The target was 7,8-dihydroneopterin aldolase from Chthonomonas, an enzyme of folate biosynthesis.

Target sequence: MNEDTIFIEGLELYAYHGVPEAEREIGHRYRIDARLRLDLREAGKTDSIRSTVDYASVAQTIVETATKERFLLVEALAETLCNRLLEGFPTVEEVTLTVRKVLPPFPCVVASVGVEITRRRT

Starting binder, an 88-residue minibinder: GKSPRELKEEHQELHDEANEFRKRLSEKPGVDARRVNRLFVEANNLKDQIAELLYRSWYNGEDYSDEIEALMDQVREVFEKLREMLRQ

This is the structural model for those sequences.
């Protein structure tokens, strides 16, 4: 199995997801990591941008989806992000996303809570 | 001061405006991406401070409207710098 990956780490954005009404009205910072698995051997061999995926476009897709839509569950946000990345970047075989809600306002002292999911092209 | 509802509406308007700046600047060739990124970090730090005060108001009934308005004005100053970069 090919293990080559393009990655984005620590993508920060502000968004309005959550089951509590206060979270959907006030919002939180989010931190997102993305790992996109694809075969990078041809790009490395030819130095051709057409054989890889533009990580700036990946980041833009993540930010636009997460900031323009509101989900109750971070699981649904992560699922939607994976699906959009797989649809938008056809050469990507697998997406792993980590979605963190930073400093949630509840009675535990945590830096973040979140999900990590992996989805593959079907 | 403004009501809690008015402050929430302004907070959402700032969010929508920030999204529009992000989109337009991402499409602009030749923009100083490092300066754009520093300005968005500054805006996000200010939005965190606004959110903290809004959460305190939501759960405790405390009035931070003057402080929130001052922070929102600082976000608008960041937006003016972003707007100027779009004109260049």
């Amino acid at each position: 199995m090919n293990e080559d990956t393009i990655f984005i780490e620590g993508l920060e954005l502000y968004a309005y997801h959550g089951v509590p009404e206060a979270e959907r009205e006030i919002g939180h910072r989010y931190r997102i990591d993305a790992r996109l698995r694809l075969d990078l051997r041809e790009a490395g061999k030819t130095d051709s941008i057409r054989s890889t995926v533009d990580y700036a476009s990946v980041a833009q897709t993540i930010v636009e989806t997460a900031t323009k839509e509101r989900f109750l569950l971070v699981e649904a946000l992560a699922e939607t992000l994976c699906n959009r990345l797989l649809e938008g970047f056809p050469t990507v075989e697998e997406v792993t996303l980590t979605v963190r809600k930073v400093l949630p306002p509840f009675p535990c002292v945590v830096a973040s809570v979140g999900v990590e999911i992996t989805r593959r092209r079907t | 001061g403004k009501s809690p509802r008015e402050l929430k509406e302004e907070h959402q308007e700032l969010h929508d405006e920030a999204n529009e700046f992000r989109k337009r600047l991402s499409e602009k060739p030749g923009v100083d991406a490092r300066r754009v990124n520093r300005l968005f970090v500054e805006a996000n730090n200010l939005k965190d401070q606004i959110a903290e005060l809004l959460y305190r108001s939501w759960y405790n009934g405390e009035d931070y409207s003057d402080e929130i308005e001052a922070l929102m004005d600082q976000v608008r100053e960041v937006f003016e710098k972003l707007r100027e970069m779009l004109r260049q």

The site on the target combined strand residues (E12 to Y14, H28 and R29), two helical stretches (E21 to I26, and a face running from Q60 to T67) and loop residues such as Y16, G27, R70 and P105. The binder met this mixed polar and hydrophobic surface with its first two helices. All structures were computer models, and all binding outcomes were predicted from them rather than measured. Each design was made from, and compared with, the best one so far, called the working design.

## Design 1: S26H and D48L

Binder S26, in helix 1, grazed target Q60, while D48, in helix 2, formed a salt bridge with target R29. With S26H and D48L in place, the binder was predicted to fall far short of the working design. No reliable binding pose emerged. Leucine cannot pair with arginine's charge, a plausible cause, although S26H was not tested alone.

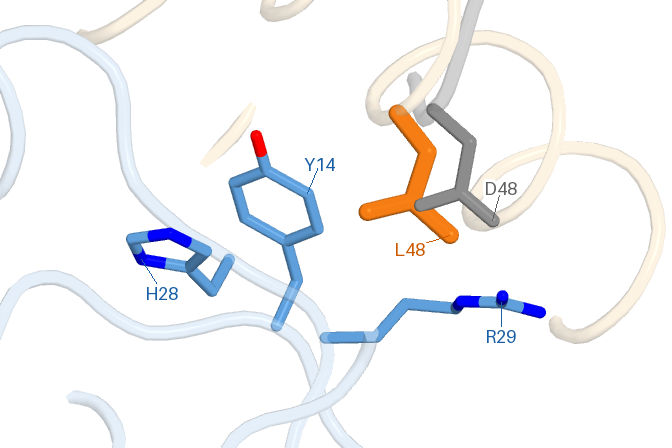
D48L laid onto the earlier pose, with the old side chain gray, the new one orange, and target Y14, H28 and R29 blue. In every panel, a dashed line is a polar contact in that particular model; some don't hold up in repeat predictions, and the text doesn't count them.

## Design 2: A51M

A51M lengthened a small helix 2 residue that only brushed target Y14, I26 and G27. Predicted affinity was similar to that of the working design, and the mutation was not kept. Methionine reached target Y14, H28 and P104, but the cost of immobilizing a flexible side chain may have offset the added packing.

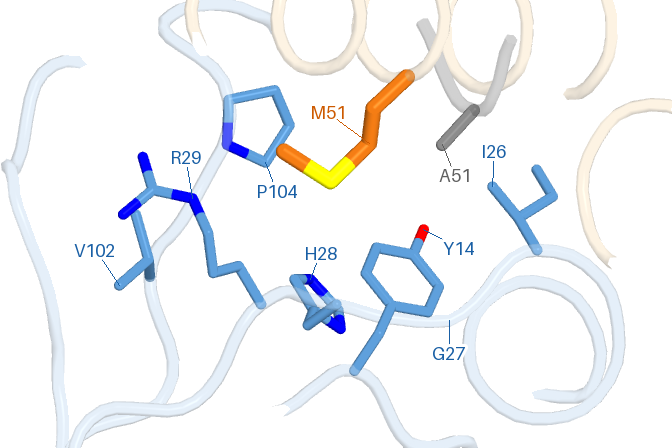
A51M among target Y14, I26, G27, H28 and P104.

## Design 3: H15L and R22F

In helix 1, H15 lay against target Y16 and T67 and hydrogen-bonded to the T67 backbone, while R22 rested on target V63. Once H15L and R22F were introduced, the binder was expected to hold the target far more loosely. It could not be placed with confidence, so the contacts did not reveal which hydrophobic replacement was responsible.

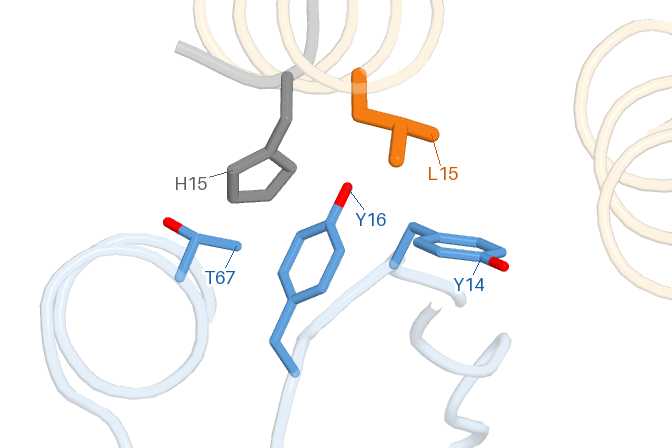
H15L beside target Y14, Y16 and T67.

## Design 4: W58I

W58, in helix 2, spread its rings across target E21, A22, E25 and I26. The prediction for W58I was a worse binder. Isoleucine merely skimmed A22 and I26, and binder Y59 lost its contact with A22, although binder K8 gained one with I26. This target helix probably needed a broad covering surface as well as hydrophobicity.

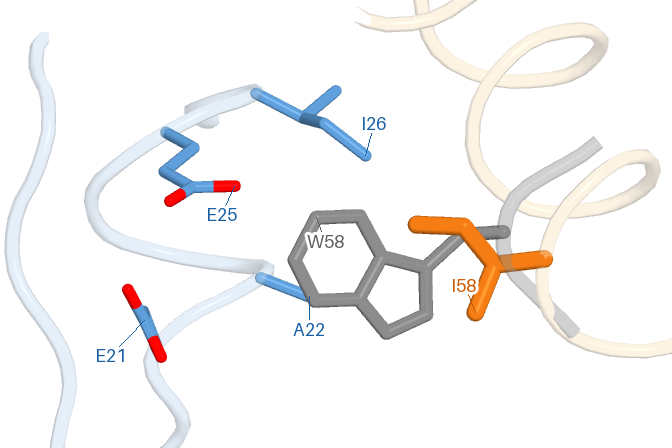
W58I facing target E21, A22, E25 and I26.

## Design 5: L54P

L54, also in helix 2, sat against target I26. When it came to L54P, predicted binding got much worse, and no dependable complex was found. Proline lacks the amide hydrogen that helical hydrogen bonding requires, so it likely distorted the helix that also carried binder Y55 and W58.

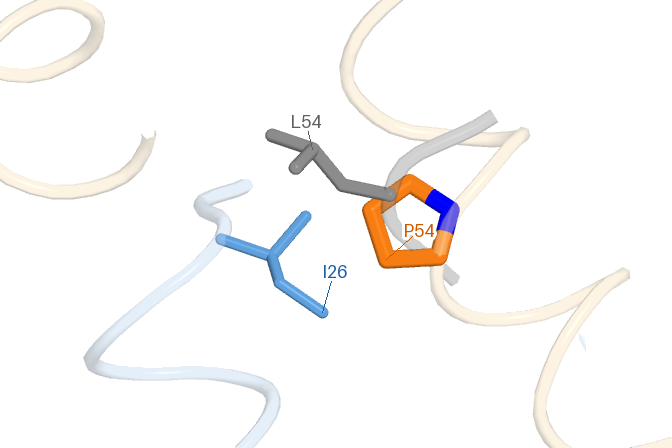
L54P next to target I26.

## Design 6: R22Q

R22Q put a shorter, neutral residue in place of the helix 1 arginine that touched target V63. Essentially no effect on affinity was expected, and the working design stood. Glutamine made no lasting target contact, while binder N44 settled against target R29. The arginine's contact therefore seemed dispensable, and its loss alone was unlikely to explain design 3.

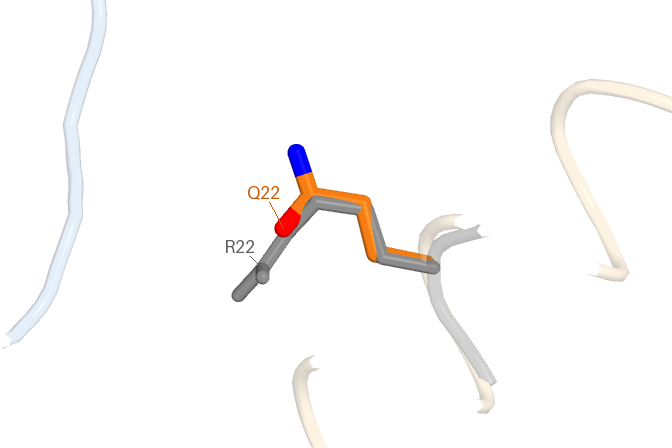
R22Q, with the old binder laid onto the new pose and no target residue near enough to draw.

## Design 7: K23R and D48M

Binder K23, in helix 1, had no stable target contact, whereas D48 paired with target R29. With K23R and D48M in place, the modeled binder appeared to underperform the working design by a wide margin. Its placement was uncertain. Because K23R was conservative, the lost salt bridge was the likelier cause.

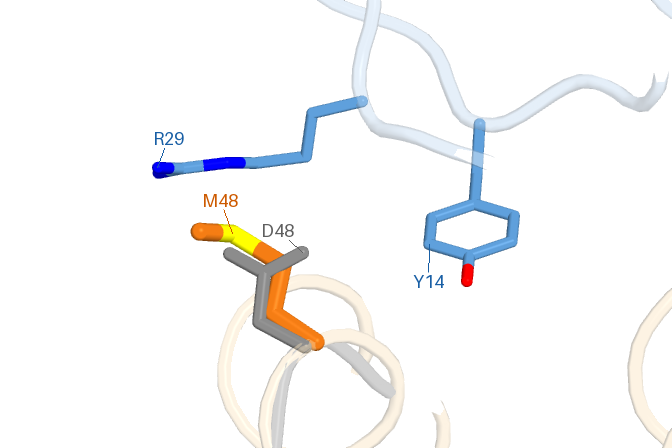
D48M laid onto the earlier pose, near target Y14 and R29.

## Design 8: Y55A

Y55, in helix 2, nestled among target A22, I26 and P105, hydrogen-bonding to target H28 and the G27 backbone. For the Y55A variant, computed affinity was far lower than for the working design, and no credible pose remained. Tyrosine offers both a ring for packing and a hydroxyl for hydrogen bonding, so trimming it to alanine probably removed an anchor.

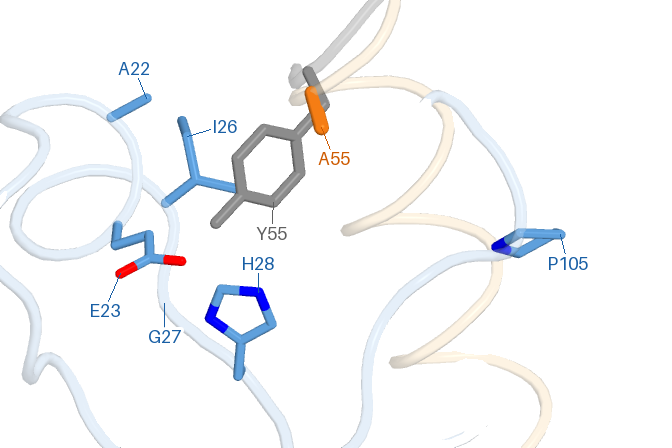
Y55A amid target A22, E23, I26, G27, H28 and P105.

## Design 9: D48Y

D48Y exchanged the binder's acidic partner of target R29 for a bulky aromatic residue. Once this mutation was made, the binder was predicted to bind much more loosely, with no well-defined pose. This single change showed that position 48 mattered by itself, though lost charge and added bulk could both have contributed.

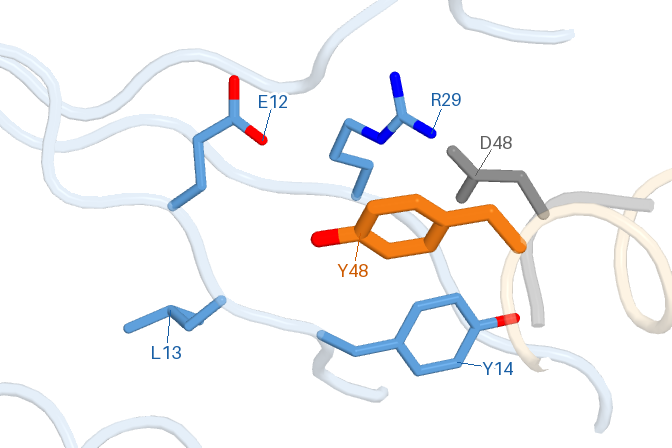
D48Y near target E12, L13, Y14 and R29.

## Design 10: D48N and A51E

D48N kept the shape of the aspartate facing target R29 but removed its charge, and A51E placed an acid where alanine had lightly touched target Y14, I26 and G27. The computed result was a far worse binder, with no trustworthy pose. An acid one helical turn away evidently could not stand in for D48, and it may have done harm of its own.

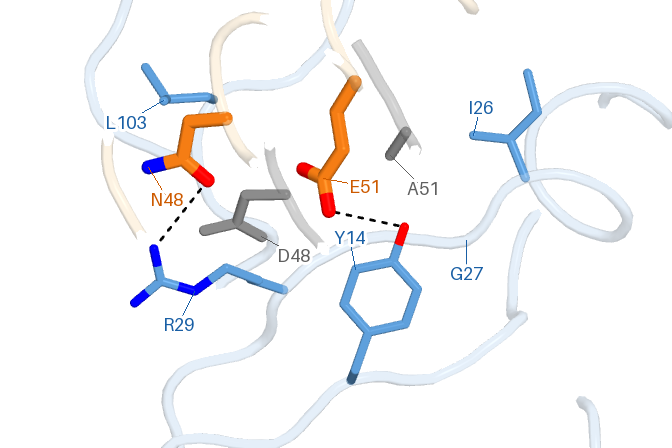
A51E and D48N with target Y14, I26, G27, R29 and L103.

## Design 11: D48N and Y59K

Binder D48 bridged to target R29, and Y59, farther along helix 2, leaned on target A22. As for D48N together with Y59K, predicted binding got much worse. The complex again could not be modeled reliably. Y59K may have contributed, but every design lacking D48 had fared badly, which suggested that the charge pair was important.

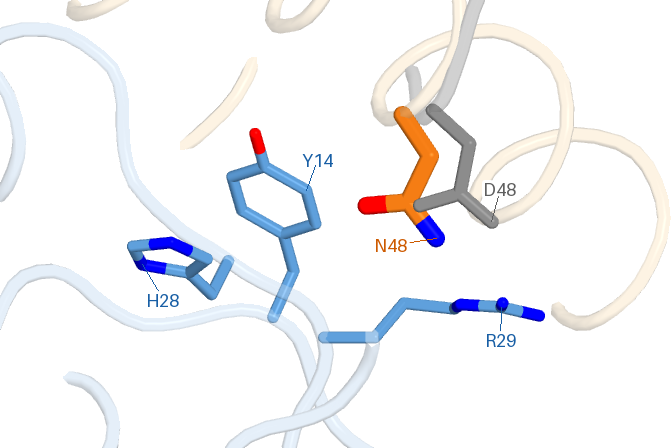
D48N laid onto the earlier pose, beside target Y14, H28 and R29.

## Design 12: H15V and K47F

H15V replaced the helix 1 histidine that contacted target Y16 and T67, and K47F replaced a helix 2 lysine lying against target Y14. The expected effect on affinity was beneficial, and this became the working design.

V15 packed against Y14 and Y16, and F47 against Y14. Binder H11 gained a hydrogen bond to Y14, and binder N19 came to rest on T67. More hydrophobic surroundings for the target tyrosines plausibly outweighed the histidine's lost hydrogen bond, although neither mutation could be credited alone.

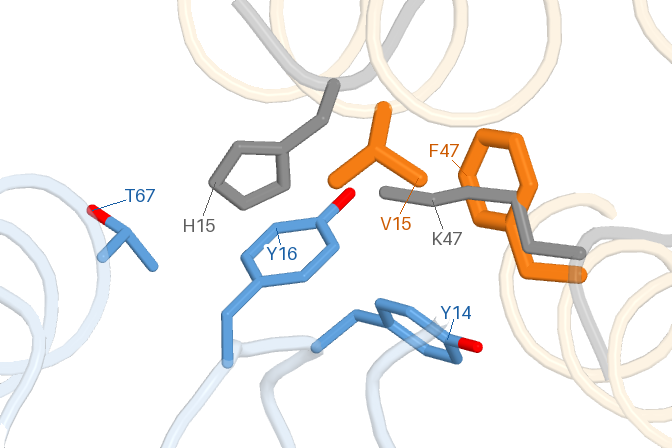
H15V and K47F with target Y14, Y16 and T67.

## Design 13: L54Y and Y59R

In helix 2, L54 touched target I26 and Y59 touched target A22. With L54Y and Y59R in place, the binder was predicted to trail the working design badly. Y54 still met I26, but R59 left A22 and scarcely reached target P105. Elsewhere, binder Q12 and N44 found new partners, while the recently gained H11 and N19 contacts disappeared. The larger ring, the arginine or both may have shifted the binder's seating.

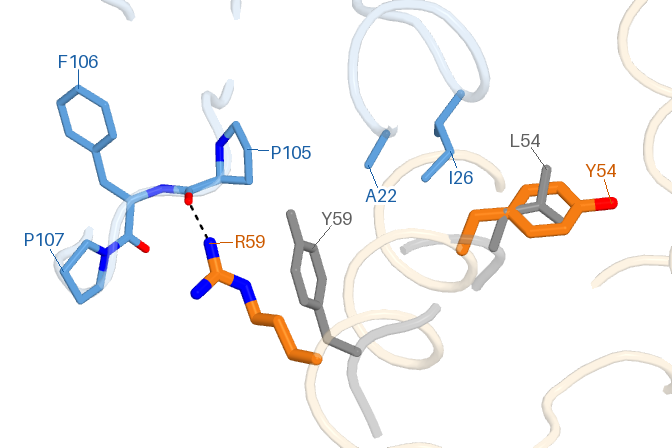
L54Y and Y59R near target A22, I26, P105, F106 and P107.

## Design 14: K8I

K8, early in helix 1, lay along target E25 and formed a salt bridge with it. For the K8I variant, predicted affinity was far higher than for the working design, and the mutation was carried forward. Isoleucine packed against both E25 and target I26, while binder Q12 lost its hydrogen bond to target R70. Covering the hydrophobic I26 was probably worth more than this salt bridge, since charge pairs must compete with water.

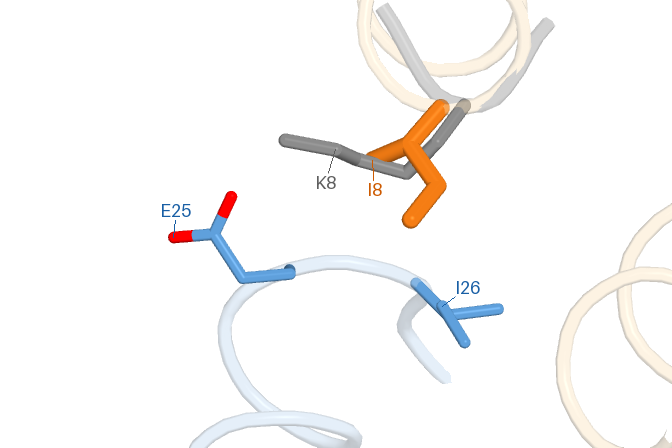
K8I facing target E25 and I26.

## Design 15: A51L

A51L enlarged the helix 2 alanine that sat just within reach of target Y14, I26 and G27. Once it was introduced, the binder was expected to bind far more loosely, so alanine stayed. Leucine met Y14 and binder N44 gained contacts, but binder V15 parted from target Y16, and N19 from target T67. Branched leucine may have wedged the surfaces apart where flexible methionine had fitted, though methionine was tested in an earlier working design.

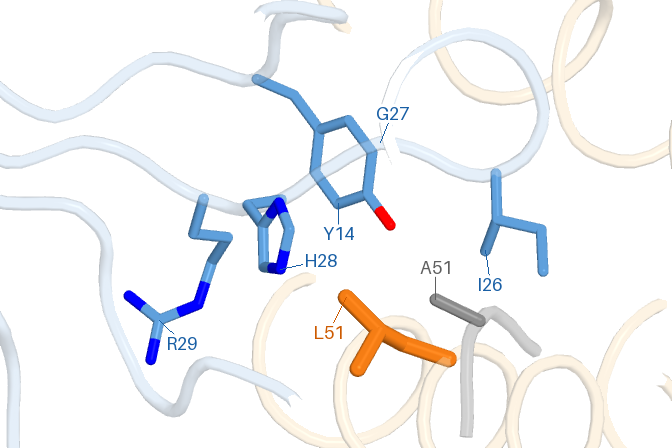
A51L among target Y14, I26, G27, H28 and R29.

## Design 16: I8M

Binder I8 covered target E25 and I26. The modeled verdict on I8M was a worse binder, and isoleucine was retained. Methionine kept only the I26 contact, and the return of the hydrogen bond from binder Q12 to target R70 did not compensate. Isoleucine's compact, branched shape seemed to matter along with its hydrophobicity.

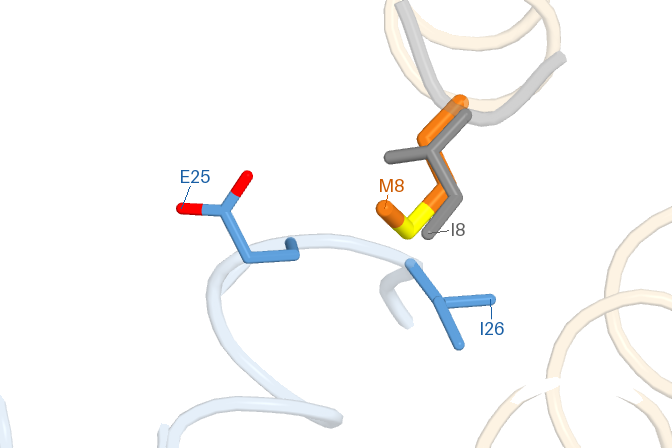
I8M beside target E25 and I26.

## Design 17: N44L

N44, in helix 2, hydrogen-bonded through its own backbone to target R29. When it came to N44L, predicted binding got better, and the mutation joined the working design. Leucine preserved the backbone bond and added packing against target E12 and L13. It likely helped by burying more of that strand without sacrificing an existing interaction.

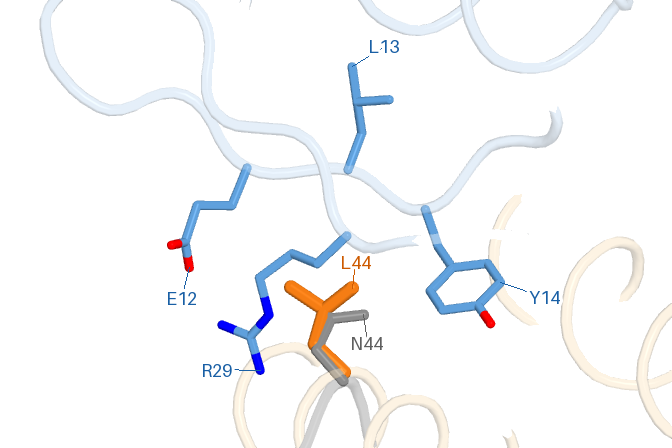
N44L near target E12, L13, Y14 and R29.

## Design 18: N19Y

N19Y put an aromatic ring at the helix 1 position resting on target T67. No appreciable effect on affinity was expected, and asparagine remained. Tyrosine touched target V63 and T67 and hydrogen-bonded to the target Y14 backbone. However, binder L44 lost its packing with target E12 and L13, as did Y55 with target H28, so gains and losses probably canceled.

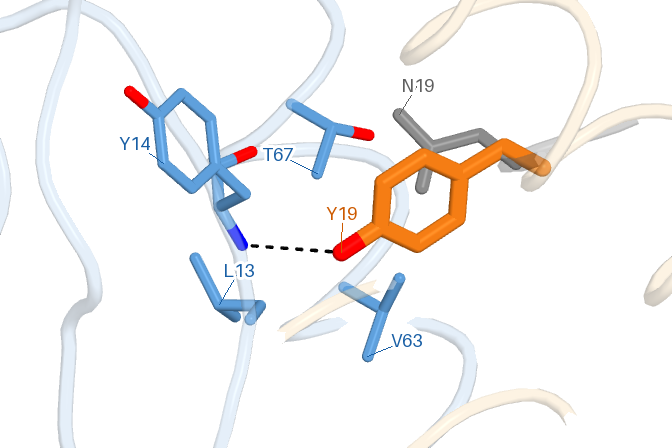
N19Y with target L13, Y14, V63 and T67.

## What the predictions favored

The best design overall was design 17, which carried K8I, H15V, N44L and K47F. It was predicted to bind far better than the starting binder, through a confidently modeled interface.

Final sequence: GKSPRELIEEHQELVDEANEFRKRLSEKPGVDARRVNRLFVEALNLFDQIAELLYRSWYNGEDYSDEIEALMDQVREVFEKLREMLRQ

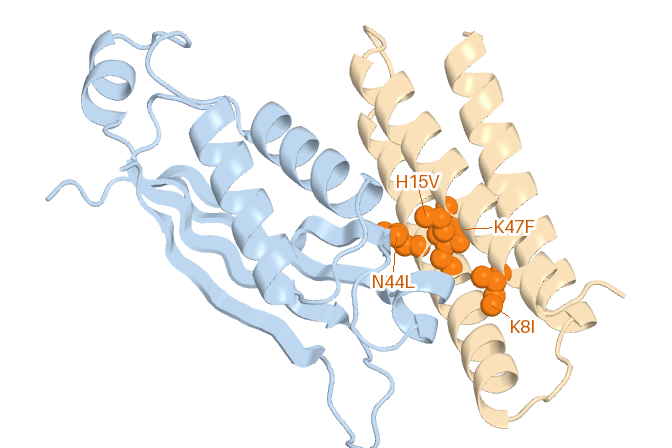
The whole final complex, with the target pale blue, the binder pale orange and the side chains that differ from the start as orange spheres.

The predictions favored a binder anchored by helix 2, with an aspartate at 48 paired with target R29, a tyrosine at 55 packing and hydrogen-bonding around target I26 to H28, and a broad tryptophan at 58 across the neighboring target helix. Hydrophobic residues of suitable shape surrounded these anchors: isoleucine at 8 and leucine at 54 on target I26, leucine at 44 on target E12 and L13, and valine at 15 with phenylalanine at 47, tested as a pair, around target Y14. Binder H11 and Y59 completed the fit at target Y14 and A22.

The predictions disfavored removing the charge at binder position 48, shrinking the aromatics at 55 or 58, placing proline at 54, and combining L54Y with Y59R. Position 51 was safest left small. Extra contacts, as at 19 and 51, did not guarantee better predicted binding, and added bulk seemed most useful where it left the rest of the interface undisturbed.